# Side-chain swaps in a minibinder against Pseudomonas Immunity protein 50

The site on Immunity protein 50 from Pseudomonas poses a problem of mixed chemistry. Aromatic and aliphatic side chains lie among serines, threonines and charges of both signs, so a binder has to cover nonpolar surface without leaving the nearby polar groups cut off from water and unpaired.

Target sequence, which may be one domain of the protein: MQYWNDLEGSTFFSMVFSNRIEIGEIKLFSIDIDINQSLVTMAFDIREVPDKPPRKWQSAQYNACRIGITCSEVENITIKNLPTTTPLKLTILENGLRFKVTAISENSAIEFTTSFLSLRDPTVYLTQNPF

Starting minibinder, 75 residues: MKEYDKLSPEDKIIFERLVYAAKITHKERKENLKEYGGKVPPEERKAFLKYFKKRFPSFKDSDKLLEEFVKEVEK

Folding the sequences together gives this model.
């Protein structure tokens, strides 16, 4: 997977960005592991900010964009050091029926495999410390 | 759910987990995709069907199973 626009569930993402946006560095906000559902949800900021805002955002001030991924049938999850403020390089590799998800920095690594991965719709907000 | 009842016990669990995952974002996505009448976009529906055929390969009628999936998510 090279672009966020390539992920399942990226229709709204593609509506609010004029260009295809490469998967790259993320600033991790949260990771939620639901063992009973075999589900991992990640929420994070990307550097890019929507440049084709829908009407509901046009009167708002924002300088940050939060998206996420929802991953089903997760296996082989490892977490080495939770990041606090350091960006992680995210990669998503399709291999047969599964995806391998890795988010790594010099000191932190999150890895797992999943059978179904979808993009969560972007939200925008205003912060003093944008990515 | 007629097609759901035909699934193996293991596949029923997987189906239910997929419904749960889809429900987490359903209301948000319905709002954001109002231009599609709140329905799943045609390209996303095609992708779901392709995934269902791969995930439930012994199942004969993936279209009907997907219809049941969509109804459960929308409840």
């Amino acid at each position: 997977m090279q672009y966020w626009n390539d992920l399942e569930g990226s229709t709204f993402f593609s509506m609010v960005f004029s260009n295809r946006i490469e998967i790259g560095e993320i600033k991790l906000f949260s990771i939620d592991i639901d063992i009973n559902q075999s589900l991992v949800t990640m929420a994070f900021d990307i550097r890019e900010v929507p440049d084709k805002p829908p009407r509901k955002w046009q009167s708002a001030q924002y300088n940050a964009c939060r998206i996420g991924i929802t991953c089903s049938e997760v296996e082989n999850i490892t977490i080495k050091n939770l990041p606090t403020t350091t960006p992680l390089k995210l990669t998503i590799l399709e291999n047969g029926l599964r995806f391998k998800v890795t988010a790594i920095s010099e000191n932190s690594a999150i890895e797992f495999t999943t059978s179904f991965l979808s993009l969560r719709d972007p939200t925008v907000y205003l912060t003093q410390n944008p990515f | 759910m007629k097609e759901y009842d035909k699934l193996s016990p293991e596949d029923k669990i997987i189906f239910e987990r997929l419904v749960y995952a889809a429900k987490i974002t359903h209301k948000e996505r319905k709002e954001n995709l109002k231009e599609y009448g709140g329905k799943v976009p045609p390209e996303e529906r095609k992708a779901f069907l392709k995934y269902f055929k791969k995930r439930f390969p012994s199942f004969k009628d993936s279209d009907k199973l997907l219809e049941e999936f969509v109804k459960e998510v929308e409840k």

Nothing was tested at the bench, and all structures and effects on binding are a model's predictions.

At the start, helix 2 of the binder ran past target Q37 and L39 toward target R120 and D121. The following loop rested on target T11, F12 and M15, and helix 3 covered target F116. In each round, a script made one or two swaps in the working design, meaning the best-ranked binder up to that point. Swaps always refer to binder residues.

## Round 1: R55Q

R55Q gave a predicted gain. In helix 3, binder R55 had formed a salt bridge with target E73, whereas the neutral glutamine only grazed target S115. Binder R17 took over the pairing with E73, and binder E43 gained a hydrogen bond to target T11. The target carboxylate may have been better served by an arginine from helix 2. R55Q entered the working design.

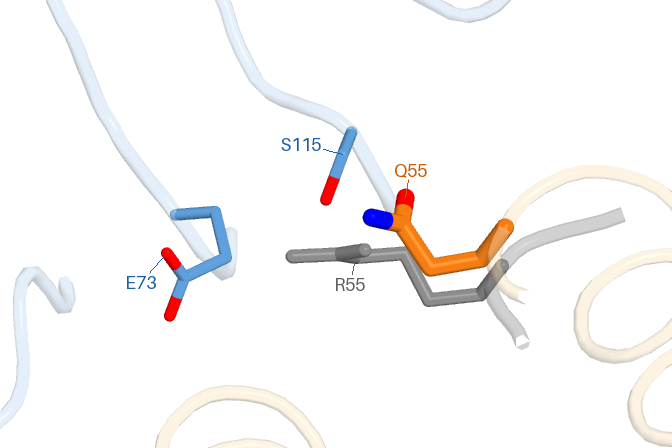
R55Q beside target E73 and S115, with the old side chain in gray, the new one in orange and target residues in blue. Throughout, dashed lines are the polar contacts of just the one model drawn; the text goes by what most predictions agree on, which may be fewer bonds.

## Round 2: E16D

With E16D, the binder ranked better, and the swap was kept. It shortened an acidic side chain in helix 2, and neither version had a lasting contact with the target. Elsewhere, binder E28 came to lie against target R120, but the contacts offered no clear explanation for the gain.

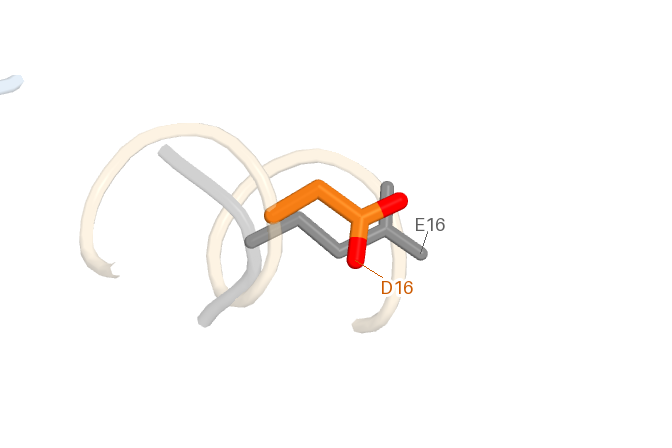
E16D, with no target residue near enough to be drawn.

## Round 3: Y20L

Y20L was predicted to be harmful and was dropped. At this helix 2 position, leucine met target Q37 and L39 as tyrosine had, but packing was lost between binder N32 and target D121 and between binder A47 and target F116. The broad ring may have seated the binder in a way that the smaller, branched side chain could not.

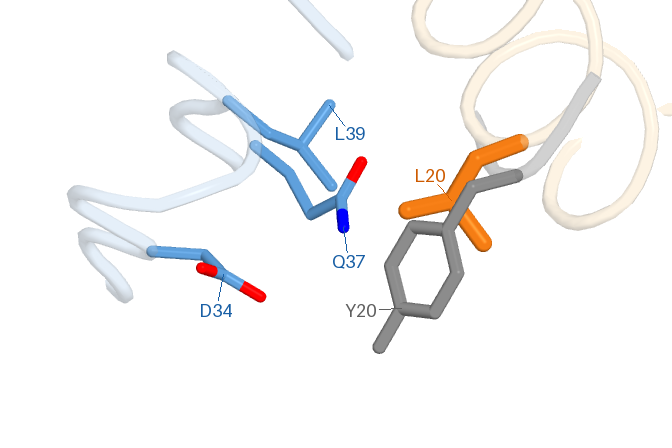
Y20L with target D34, Q37 and L39.

## Round 4: L33F+A47I

L33F+A47I brought a large predicted loss. In the binder's loop, L33 had touched target T11, F12 and M15, and phenylalanine gave up M15. In helix 3, A47 had touched target E8 and F116, and isoleucine retained only E8. Both larger residues thus lost a hydrophobic partner, which suggested a poor steric fit, although their effects could not be separated. Neither was kept.

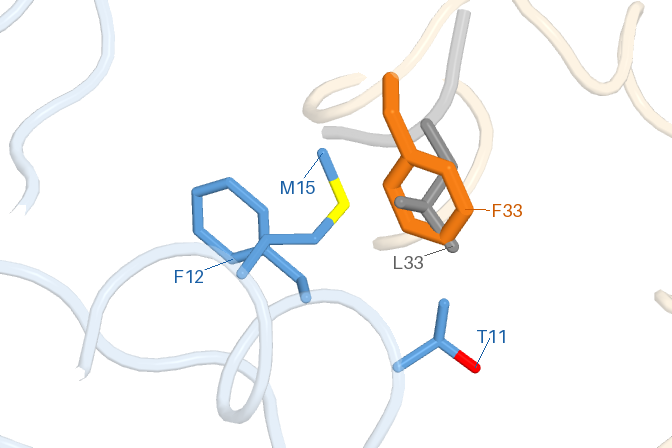
L33F with target T11, F12 and M15.

## Round 5: R17L+E31Q

The R17L+E31Q variant ranked far worse and was discarded. Leucine at position 17 of helix 2 still lay against target Q37 and S38, but could form neither the salt bridge to target E73 nor the hydrogen bond to the backbone of target N36. Further along the helix, Q31 lost the faint contact of E31 with target K56, and binder R29 parted from target D121. Removing the arginine seemed the likelier cause, though this pair did not isolate it.

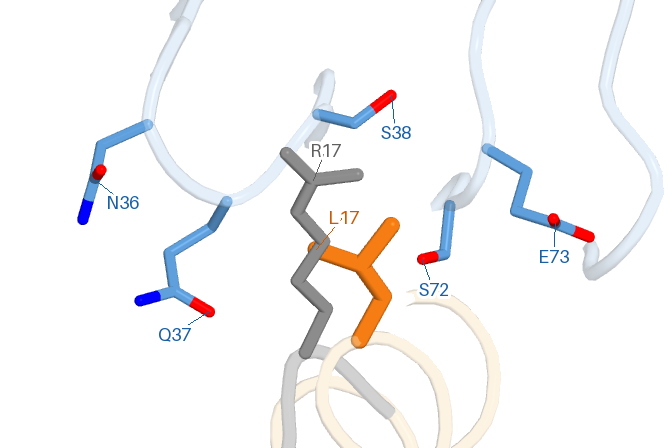
R17L with target N36, Q37, S38, S72 and E73.

## Round 6: A21M

A21M was predicted to be very harmful, so alanine stayed. From helix 2, A21 had only brushed target L39, T70 and S72, while methionine pressed against these and target F116. However, binder R29 lost its hydrogen bond to target S118, and binder A47 left F116. Extra bulk facing the target's strands probably displaced other parts of the interface.

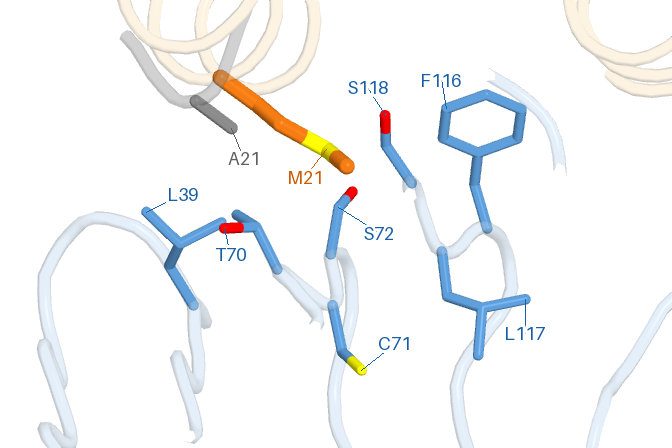
A21M with target L39, T70, C71, S72, F116, L117 and S118.

## Round 7: H26N+L33Y

A large predicted loss followed H26N+L33Y, and the pair was set aside. Position 26 in helix 2 had no persistent target contact with either side chain. In the loop, tyrosine merely skimmed target T11, where leucine had nestled against target T11, F12 and M15. As with L33F, this hinted that the patch suited leucine better than a rigid ring, but neither aromatic swap was tried alone.

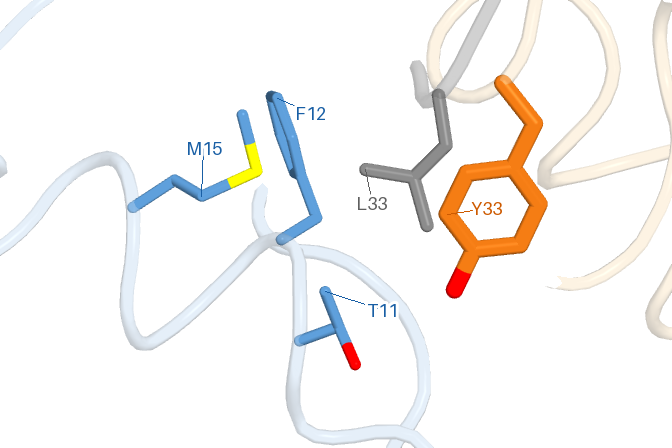
L33Y with target T11, F12 and M15.

## Round 8: T25A

T25A ranked far worse than the working design and was not adopted. Threonine and alanine at this helix 2 position both touched target T70, so the direct contact did not explain the result. Nearby, binder R29 lost hydrogen bonds to target S118 and the backbone of target G9. Threonine may have helped to hold this polar region in register.

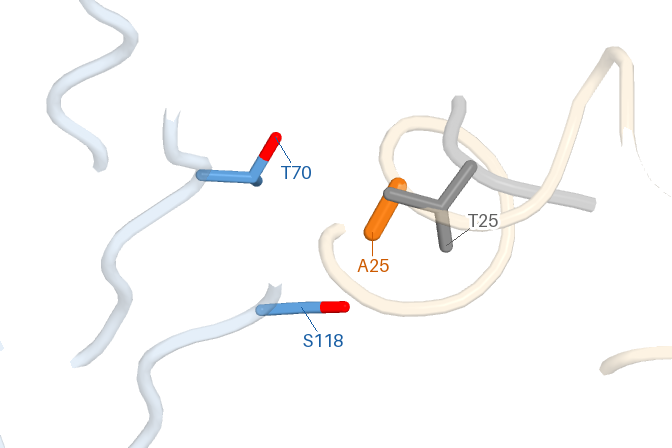
T25A with target T70 and S118.

## Round 9: A21L

A21L produced a large predicted loss and was rejected. Leucine reached target F116 but gave up alanine's light contacts with target L39, T70 and S72. Binder L18 lost its own contact with F116, and binder I14 came away from target E73. Together with A21M, this suggested that helix 2 passed too close to the target here to accept a large side chain.

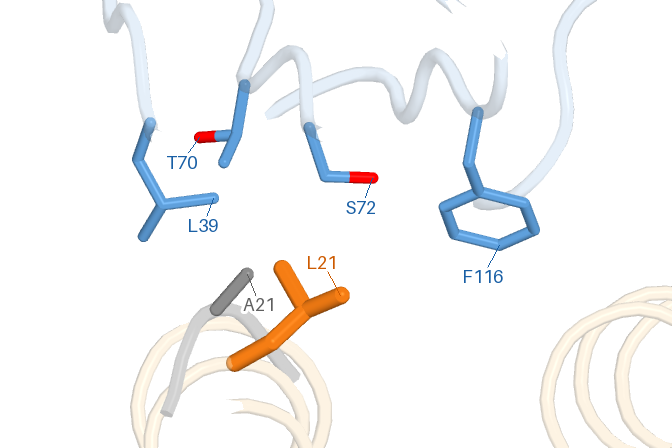
A21L with target L39, T70, S72 and F116.

## Round 10: E44D+F48Y

E44D+F48Y was predicted to be helpful, and both helix 3 swaps joined the working design. The shorter aspartate drew back from target G9, while tyrosine preserved the packing of phenylalanine against target F116. Binder E28 lost packing with target R120 and D121. Retracting a carboxylate near acidic target E8, or adding a hydroxyl in polar surroundings, might have helped, but the contacts did not settle the cause or single out either swap.

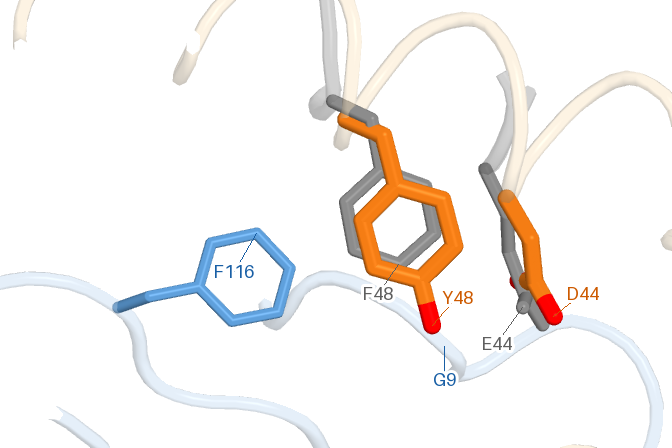
E44D+F48Y with target G9 and F116.

## Round 11: R29Y

R29Y ranked worse, and arginine was retained. From helix 2, R29 had hydrogen-bonded to target S118 and the backbones of target G9 and L119, and had formed a salt bridge with target D121. Tyrosine kept only the G9 bond and leaned against D121. A lone hydroxyl evidently could not replace the charge and multiple donors of a guanidinium group.

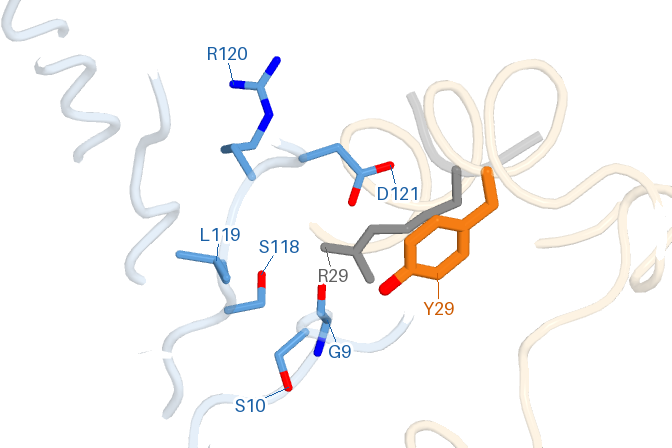
R29Y with target G9, S10, S118, L119, R120 and D121.

## Round 12: E28Q

E28Q left the ranking essentially unchanged and was not carried forward. In helix 2, E28 had formed a salt bridge with target R120 while sitting near the negative charge of target D121. Glutamine touched both residues and preserved the hydrogen bond to the D121 backbone. Removing an attraction and a repulsion together may have roughly cancelled out.

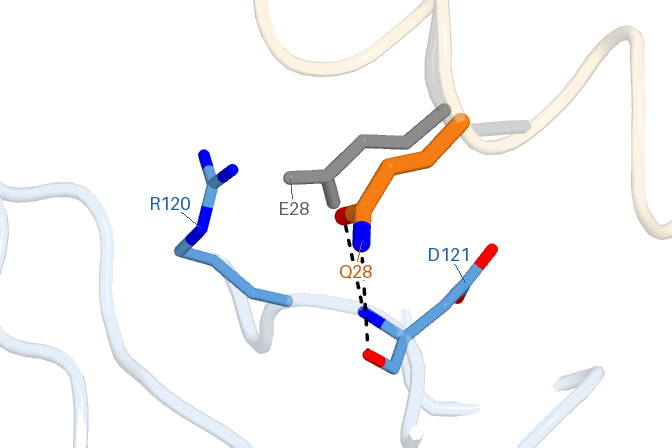
E28Q with target R120 and D121.

## Round 13: T25S+D44S

T25S+D44S was predicted to be harmless but no improvement, so the working design stood. In helix 2, S25 grazed target S118 as threonine had. In helix 3, S44 exchanged a marginal contact with target G9 for packing and a hydrogen bond with target E8. Binder R29 also paired with E8 but lost its bond to G9. Set beside T25A, the result hinted that a hydroxyl mattered at position 25, although the second swap could have masked a cost.

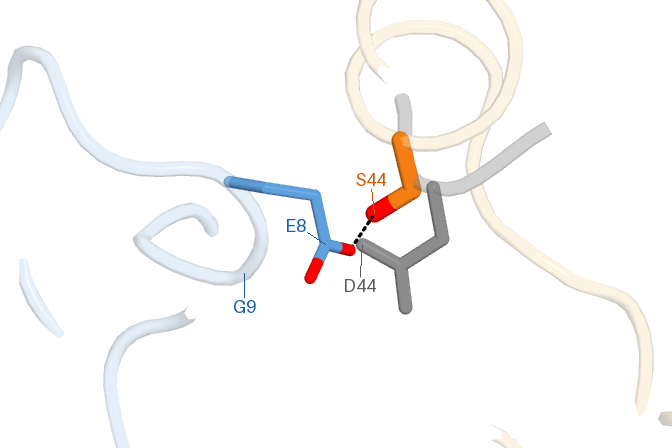
D44S with target E8 and G9.

## Round 14: E28L

E28L ranked about level with the working design, which kept its glutamate. Leucine had neither the salt bridge to target R120 nor the backbone hydrogen bond to target D121, which it scarcely reached, but it also removed the repulsion from D121. Since acidic, amide and aliphatic side chains fared alike, this helix 2 position appeared to contribute little on balance.

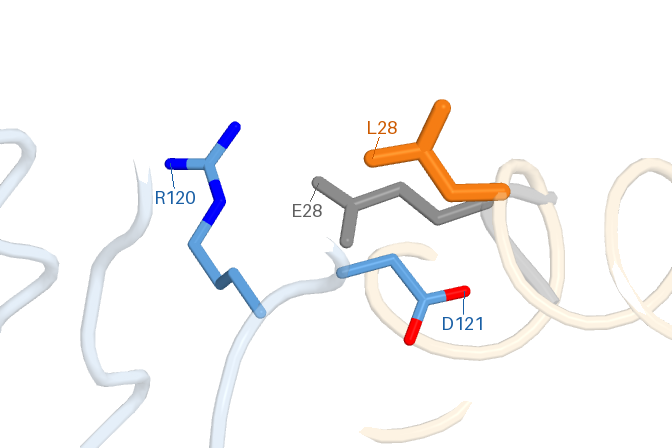
E28L with target R120 and D121.

## Round 15: R17K

R17K led to a predicted loss and was dropped. Lysine stayed against target Q37 and hydrogen-bonded to target S38, but the salt bridge from helix 2 to target E73 disappeared. Binder L33 also lost target M15. Positive charge alone seemed insufficient, perhaps because pairing with E73 required the longer reach and forked end of arginine.

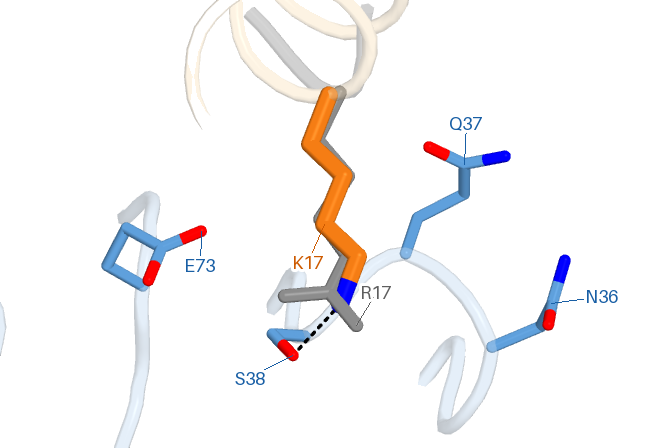
R17K with target N36, Q37, S38 and E73.

## Round 16: Y51M

The binder ranked far worse with Y51M, which was discarded. In helix 3, Y51 had rested on target S115 and F116 and hydrogen-bonded to S115. Methionine kept only the F116 contact, and binder R29 lost its bond to the backbone of target G9. A flexible nonpolar chain apparently could not anchor the helix as a hydroxyl-bearing ring did.

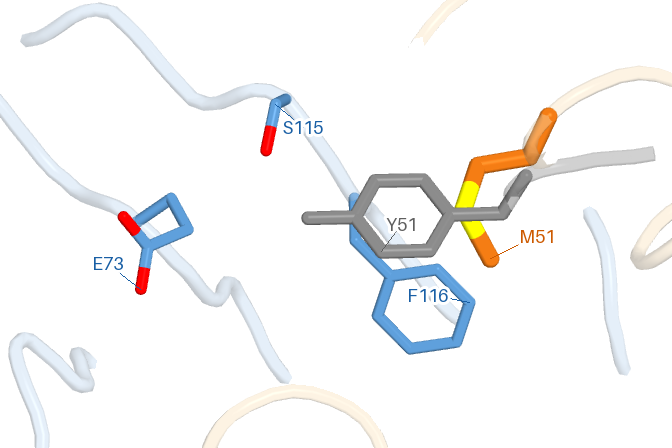
Y51M with target E73, S115 and F116.

## Round 17: Y51I

Y51I was predicted to be strongly harmful, and tyrosine remained. Isoleucine touched target F116 but lost both the packing and the hydrogen bond with target S115, and binder A21 left target L39. The resemblance to Y51M argued that hydrophobicity was not enough at this helix 3 position, though neither swap separated the ring's role from the hydroxyl's.

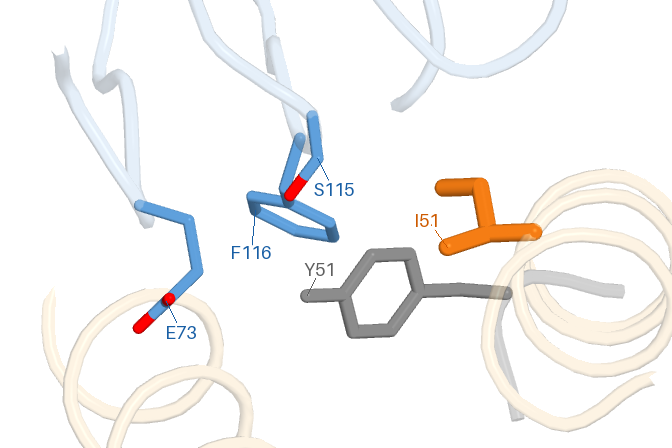
Y51I with target E73, S115 and F116.

## Round 18: R17P+L18I

R17P+L18I gave a large predicted loss and was not kept. Proline retained only a glancing contact with target Q37, losing target S38 and the salt bridge to target E73. Isoleucine brushed target S72, whereas L18 had lain against target F116. Proline lacks a backbone amide hydrogen and may also have distorted helix 2, but each swap's share of the loss was unresolved.

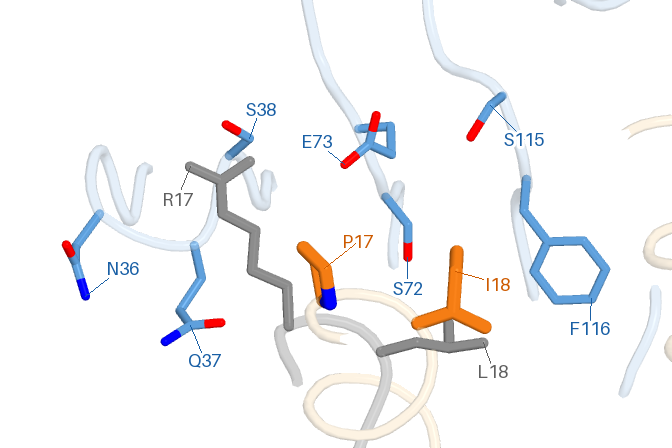
R17P+L18I with target N36, Q37, S38, S72, E73, S115 and F116.

## The final design: E16D+E44D+F48Y+R55Q

The best design overall came from round 10. It ranked far better than the starting binder, and its interface was predicted with confidence.

Final sequence: MKEYDKLSPEDKIIFDRLVYAAKITHKERKENLKEYGGKVPPEDRKAYLKYFKKQFPSFKDSDKLLEEFVKEVEK

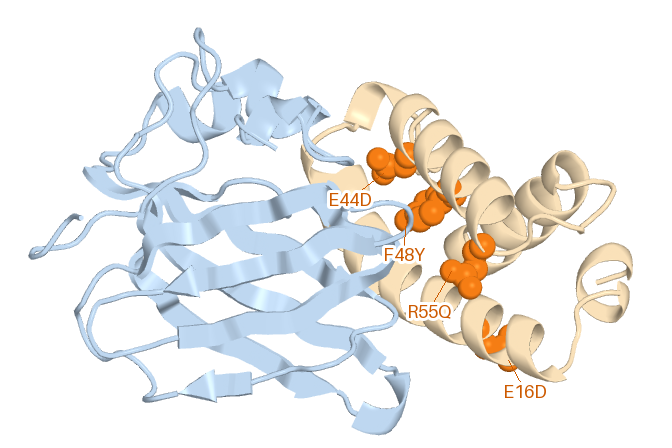
The whole final complex, with the target in pale blue, the binder in pale orange and the side chains changed by E16D+E44D+F48Y+R55Q as orange spheres.

## What the predictions favored against this target

The gains came from modest swaps around a largely unchanged core. The predictions favored glutamine over arginine at binder position 55, aspartate over glutamate at 16, and D44 with Y48 as a pair. Binder position 28 accepted quite different side chains, so its salt bridge appeared dispensable.

The polar side of the modelled interface rested on binder R17, paired with target E73, and binder R29, which engaged target D121, S118 and nearby backbone. Binder Y51 combined a hydrogen bond to target S115 with cover for target F116, which binder L18, A47 and Y48 also surrounded. Tyrosine was preferred to leucine at binder position 20, against target Q37 and L39, and leucine appeared to suit position 33, against target T11, F12 and M15. Facing the target's strands, the predictions favored small residues: alanine at binder position 21, and threonine or possibly serine at 25.

The changes to avoid, by these predictions, were replacing binder R17 or R29, exchanging Y20 or Y51 for a nonaromatic hydrophobic residue, enlarging A21 and trimming T25 to alanine. Aromatic rings at binder position 33, extra bulk at 47 and proline within helix 2 also looked unfavorable, though that evidence came only from paired swaps.